The starting design is a nanobody that sits against the helices and an adjoining strand of a DUF4258 domain-containing protein from Mesorhizobium.

Target: MVRGCDWPKGQATEEIRAIARSDSLTISYKRHAIERIAERNIIMGDVLYVLKTGFVHMEPMETTRAAYKKYAMEGLCPNGGNRTLRVIVVPEKAAVFLKIVSVMWVDEVSTRAGTLNGEDDE

Starting nanobody: QVQLQESGGGLVQAGGSLRLSCAASGSISSYLETGWYRQAPGKEREFVAAINWLGGTAYADSVKGRFTISRDNAKNTVYLQMNSLKPEDTAVYYCAVFSLSPPLRFYWGQGTQVTVSS

Computed backbone of the complex, before any changes:
Amino acid sequence: MVRGCDWPKGQATEEIRAIARSDSLTISYKRHAIERIAERNIIMGDVLYVLKTGFVHMEPMETTRAAYKKYAMEGLCPNGGNRTLRVIVVPEKAAVFLKIVSVMWVDEVSTRAGTLNGEDDE
Amino acid sequence: QVQLQESGGGLVQAGGSLRLSCAASGSISSYLETGWYRQAPGKEREFVAAINWLGGTAYADSVKGRFTISRDNAKNTVYLQMNSLKPEDTAVYYCAVFSLSPPLRFYWGQGTQVTVSS
């Protein structure tokens, strides 16, 4: 049984939405992700909203565990105005599980180089 | 297990003020987020205000400048001071926390009715 997930970005959108909408959802997060959420005054309701309704536009990113990929789930949210929130997650479909690795406003990300390595640069 | 006890709702005339209180069973400063949501009849529950564990605050646009969230860590209580109340503020107001301890989720109070007459 494969415990990780490796989806092309189109499939990832629907798979992550399904996991996020499940009554059985289990969430974890990296400590740095919750620190960034608090520092930016991002509300958890908007984070969860983007996981349920957002889109994966970027190609899947590698993790240190070969069976797992990271996905950038992005969207507008009810309390973000016209800003796009990006939530980086590692999903595990069989466990109905999402790990939140990073959260950011897309308009605050440098567009030079065009990519973010891993969950964050720190 | 998180327990939330709300108080302070009631009937008030437009232009008036109310102060809502939410007493929590655990230390409020250790929750990722503590805040207030509201739900009017026939509408979805919507965000009102939150204070996070670093003391940062966020407000819905519709309440900015009129509502103030604060906390008293010694009393494990979060307050919502509501000034310049309008009929459109009429709703059931829910205290909510997002836990850091598993299961990681929102926990909700029972709700308190706020009715603003014109």

Residues are numbered sequentially along each chain, not by an antibody scheme. Structures and effects on binding are all computed, and none has been measured.

In CDR1, L32 rests against target I34 and M44, while E33 lies on target I43 and M44 and hydrogen-bonds to the M44 backbone. CDR2 residues N52, W53 and L54 gather around target A38, and framework F47 meets target I43 and N79. In CDR3, F98 touches target M44, L104 meets target Y29, and F106 covers target M44, G45 and L48. Each round mutates the best design so far, called the reference.

## Round 1

F98S and F106L, both in CDR3: a worse predicted binder. S98 still reaches target M44, but L106 keeps only target L48, giving up M44 and G45. New contacts elsewhere do not compensate, perhaps because this hydrophobic patch suits a broad ring. The starting design remains the reference.

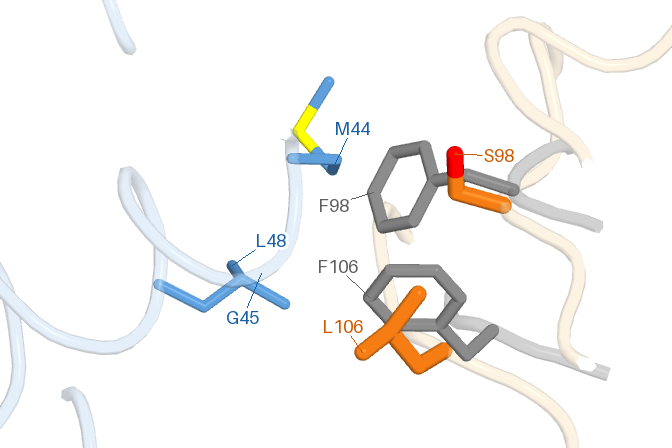
F106L and F98S beside target M44, G45 and L48, with old side chains gray, new ones orange and target residues blue. The close-ups each come from a single predicted structure, whose polar contacts are dashed; a bond that most other predictions lack is treated as absent in the text.

## Round 2

With T57V in CDR2 and L100I in CDR3, predicted binding is essentially unaffected. Position 57 only grazes target N41 either way, and position 100 loses a marginal touch on target I34. Neither seems to bear much load here, and the reference stands.

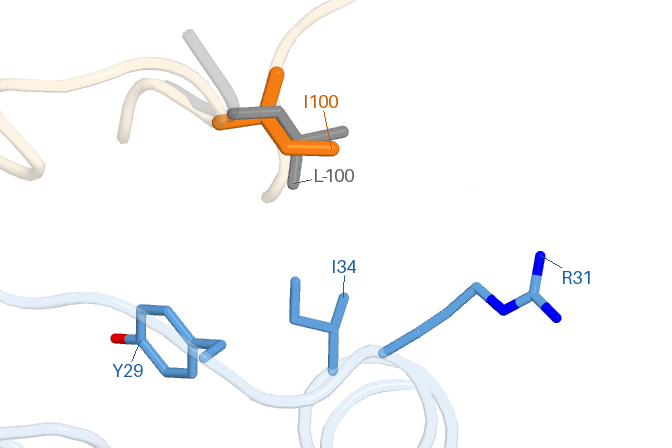
L100I near target Y29, R31 and I34.

## Round 3

The variant with G56E in CDR2 and F98M and F106N in CDR3 is predicted to bind far more weakly. It cannot be placed reliably, so its contacts are unknown. Replacing both rings over target M44, one with a polar amide, is a plausible cause, though the charge added near target N41 may also matter. All three are dropped.

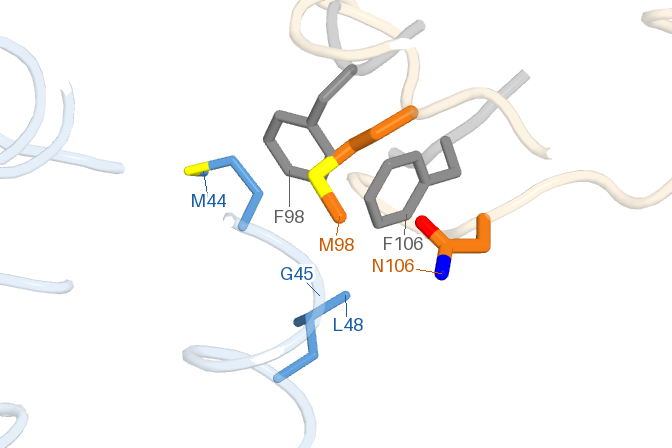
F98M and F106N with target M44, G45 and L48.

## Round 4

L32I in CDR1, with L54W and A58N in CDR2, is predicted to reduce affinity sharply. I32 keeps target I34 and M44, W54 takes over target E35 from W53, and N58 hydrogen-bonds to the backbone of target N41. These contacts do not explain the loss. The reference is unchanged.

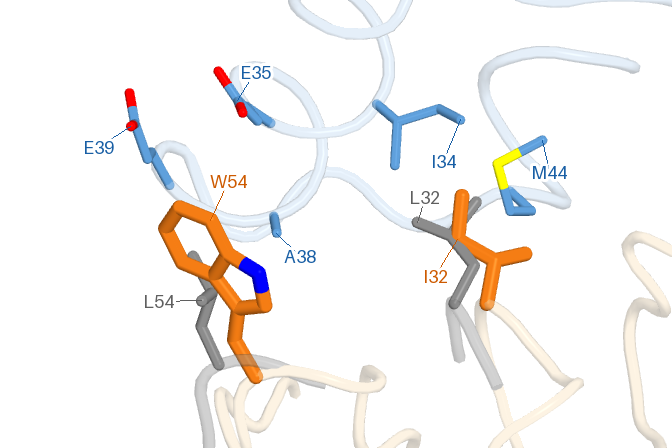
L32I and L54W among target I34, E35, A38, E39 and M44.

## Round 5

For E33G in CDR1 with L100M and L104T in CDR3, predicted binding is much lower. No dependable placement emerges. Glycine cannot supply the side-chain hydrogen bond to target M44, and threonine offers target Y29 less hydrophobic surface than leucine, so either could contribute. The variant is set aside.

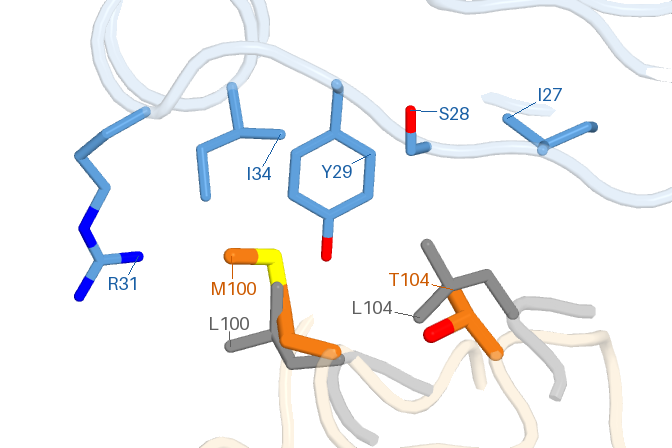
L104T and L100M laid onto the earlier pose, near target I27, Y29 and I34.

## Round 6

With N52K and L54K in CDR2, modelled recognition of the target is poorer. The nanobody shifts. K52 lies against target N41 and I43, without asparagine's hydrogen bonds to target N41 and the A38 backbone. K54 bonds to the backbone of target E39 but leaves A38. Long, charged side chains may fit poorly at this helix end, and neither is kept.

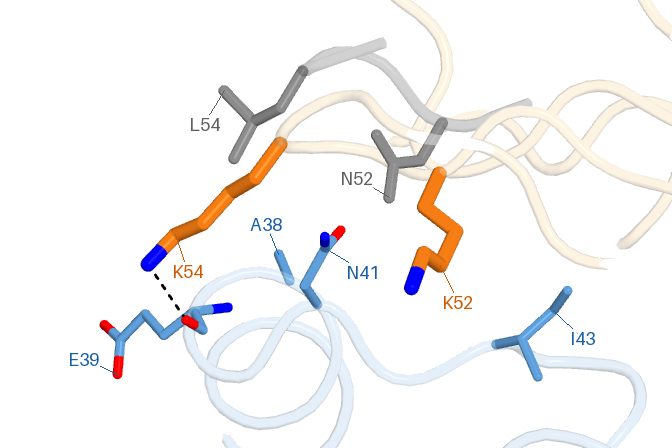
L54K and N52K by target A38, E39, N41 and I43, with the old binder laid onto the new pose.

## Round 7

L100W, L104F and F106S, all in CDR3: a far worse predicted binder. The pose moves, with W100 on target I34 and F104 against target Y29, R31 and I34. S106 leaves the target's M44 patch, and N52 loses target A38. Extra rings elsewhere apparently cannot replace the one at 106. The reference holds.

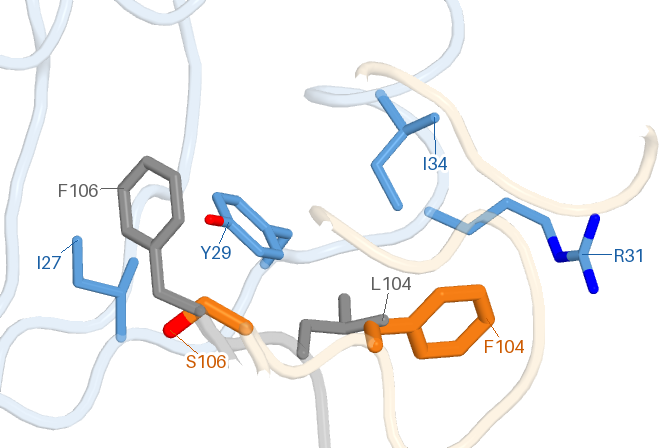
L104F and F106S near target I27, Y29, R31 and I34, with the old binder laid onto the new pose.

## Round 8

Combining F98S and S99H in CDR3 improves predicted binding. S98 lets go of target M44, but position 99, previously without a stable contact, now makes a backbone hydrogen bond to target Y29, as does L100. P102 meets target S28. The gain may come from CDR3 settling along this strand. Since F98S also appeared in round 1, suspicion there falls more on F106L. This variant becomes the reference.

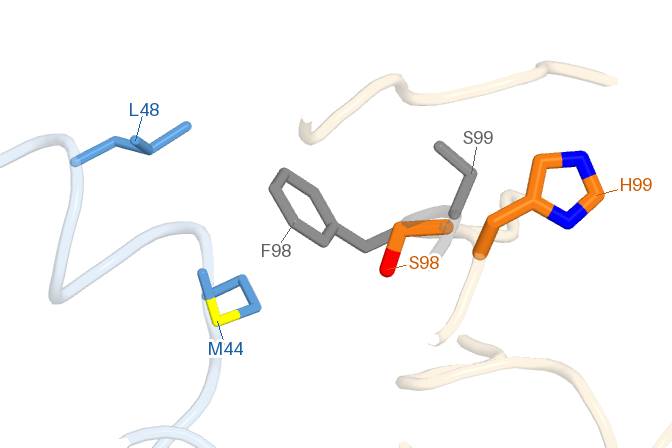
F98S and S99H with target M44 and L48.

## Round 9

The variant with L32F in CDR1, W53Y in CDR2 and P103I in CDR3 is predicted to bind more strongly. F32 extends leucine's reach from target I34 and M44 to I37 and A38, suggesting that the ring fills this hydrophobic surface better. Y53 keeps target A38 but releases I34 and E35, and I103 rests on target T26, which proline only brushed. The credit cannot be divided, and all three enter the reference.

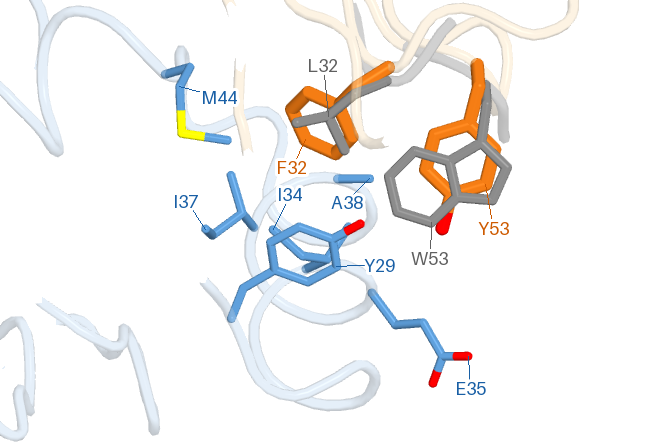
L32F and W53Y beside target I34, E35, I37, A38 and M44.

## Round 10

E33D in CDR1 and L104I in CDR3 are predicted to preserve affinity. The shorter D33 loses target I43 but retains the hydrogen bond to the M44 backbone. I104 keeps its backbone pairing with target I27 and its contacts with I27 and M44, and adds Y29. The essential chemistry seems conserved, and the reference stays.

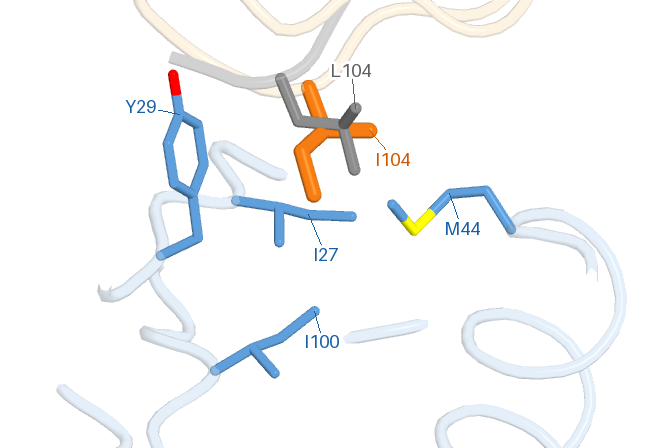
L104I with target I27, Y29 and M44.

## Round 11

For Y53W and L54R in CDR2 with I103P in CDR3, predicted binding is lower. W53 touches target A38 just as tyrosine did. R54 loses target E39 despite their opposite charges, and P103 largely withdraws from target T26. Those lost contacts may explain the decline. None of the three is retained.

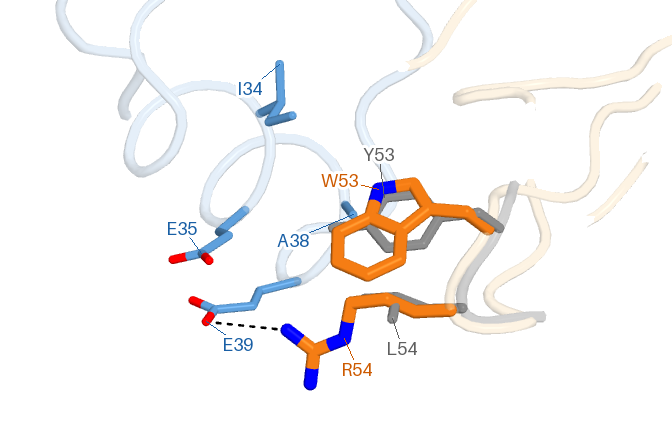
Y53W and L54R near target I34, E35, A38 and E39.

## Round 12

With S98V, P102G and F106W in CDR3, modelled recognition is better. V98 restores firm contact with target M44, and the larger W106 adds target G45 to M44 and L48. G102 and S101 both gain backbone hydrogen bonds to target Y29, possibly because glycine frees the loop from proline's constraint. Both fuller hydrophobic cover and these bonds may help. This is the new reference.

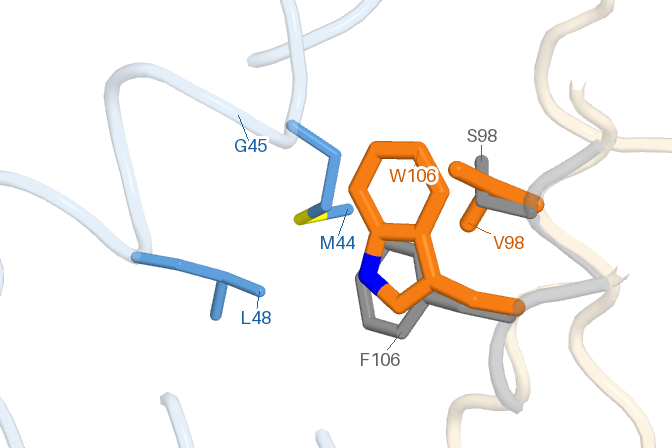
F106W and S98V over target M44, G45 and L48.

## Round 13

F32T in CDR1, with L100V and W106V in CDR3: a worse predicted binder. T32 retains only target I34, and V106 loses the target's M44 patch entirely, while V100 keeps target Y29 and I34. Shrinking the two aromatic residues is the likelier cause. The reference is kept.

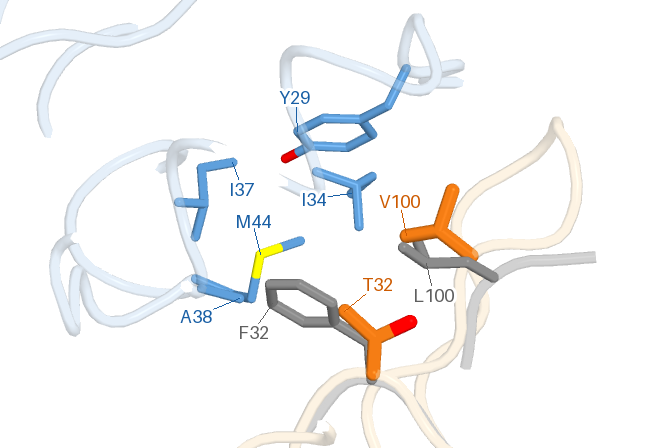
F32T and L100V beside target Y29, I34, I37, A38 and M44.

## Round 14

A58D in CDR2 plus L104K in CDR3 gives poorer predicted binding. D58 gains contact with target I43, but K104 loses target I27 and M44, including the backbone pairing with I27. S101 and G102 also lose their bonds to target Y29. A charge at this hydrophobic position probably unsettles the loop. Both mutations are discarded.

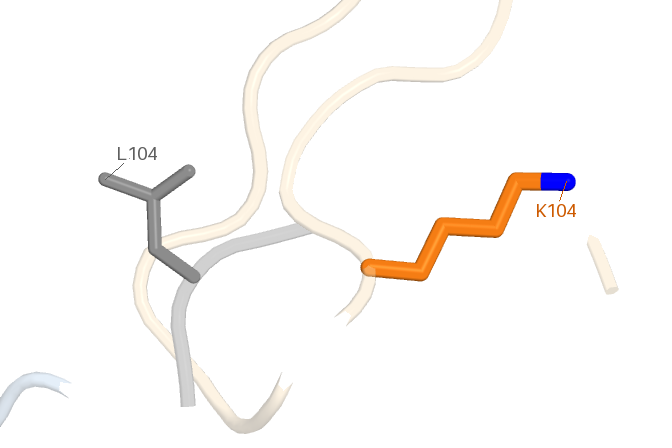
L104K with the old binder laid onto the new pose, and no target residue close enough to draw.

## Round 15

The variant with F32N and E33F in CDR1 is predicted to bind far more weakly. The nanobody shifts, and neither position holds a lasting contact. The ring on the target helix and the hydrogen bond to target M44 go together, along with CDR3 contacts to target T26 and Y29. This suggests that CDR1 helps position the whole binder. The reference stands.

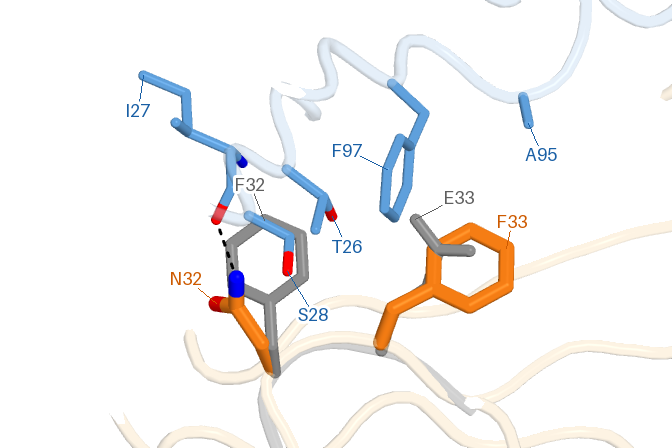
E33F and F32N near target T26, I27 and S28, with the old binder laid onto the new pose.

## Round 16

L54K in CDR2, with I103P and W106F in CDR3, is predicted to reduce affinity. K54 keeps target A38 and forms a salt bridge with target E39. However, P103 loosens from target T26 and I27, and F106 loses target G45. The ion pair apparently cannot offset the thinner CDR3 contact, and the variant is dropped.

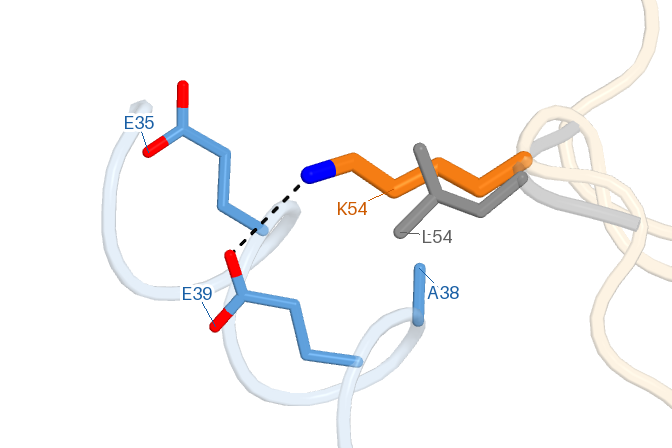
L54K beside target E35, A38 and E39.

## Round 17

For N52L in CDR2 and L104N in CDR3, predicted binding is lower. L52 still touches target A38 but cannot hydrogen-bond to its backbone. N104 trades target I27 and M44 for a bond to Y29, while S101 and G102 lose theirs. Each swap plausibly puts the wrong polarity at its site, and neither is kept.

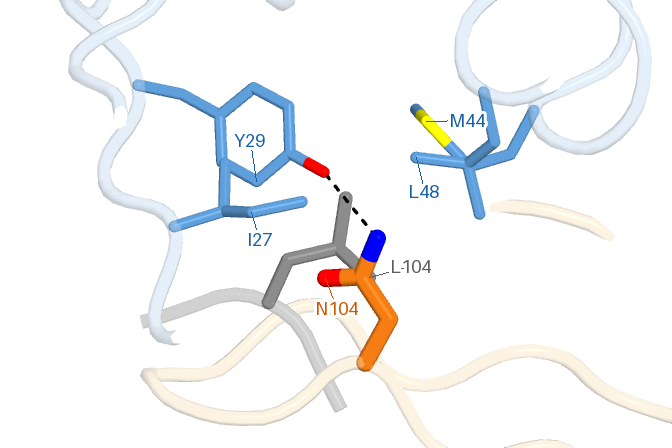
L104N with target I27, Y29, M44 and L48.

## The final design and what the target wants

The best design is the round 12 variant, with a confidently modelled interface and far better predicted binding than the start. It carries L32F, W53Y, F98V, S99H, P102G, P103I and F106W.

Final nanobody: QVQLQESGGGLVQAGGSLRLSCAASGSISSYFETGWYRQAPGKEREFVAAINYLGGTAYADSVKGRFTISRDNAKNTVYLQMNSLKPEDTAVYYCAVVHLSGILRWYWGQGTQVTVSS

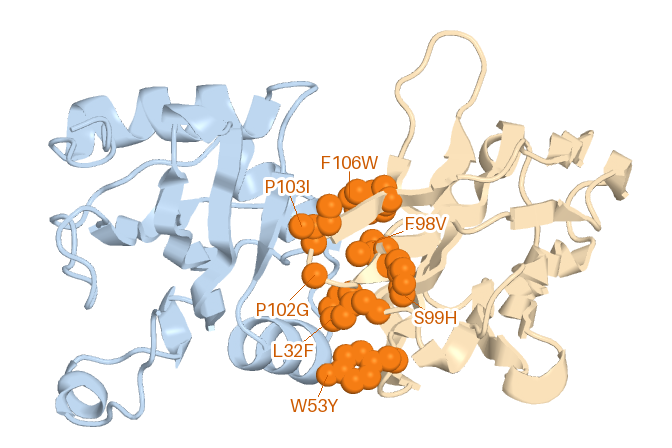
The final complex, with the target pale blue, the binder pale orange and side chains that differ from the start as orange spheres.

The predictions favor hydrophobic cover around target M44: phenylalanine at binder position 32 reaching target I34, I37 and A38, and tryptophan at 106 spanning target G45 and L48. Valine suffices at 98. They also favor glutamate or aspartate at 33 and asparagine at 52, bonding to the backbone of target M44 and A38 respectively, with Y53 and L54 beside target A38.

Along the target's T26 to Y29 strand, they favor a CDR3 able to make backbone hydrogen bonds, with glycine at 102, isoleucine at 103 and leucine or isoleucine at 104.

They disfavor small or polar residues at 32 and 106, polar or charged ones at 104, loss of the acid at 33, and a return to proline at 103. Positive charge at 54 never appears in an improved variant, despite nearby target E39. Because every round combines mutations, these single-position preferences remain inferences.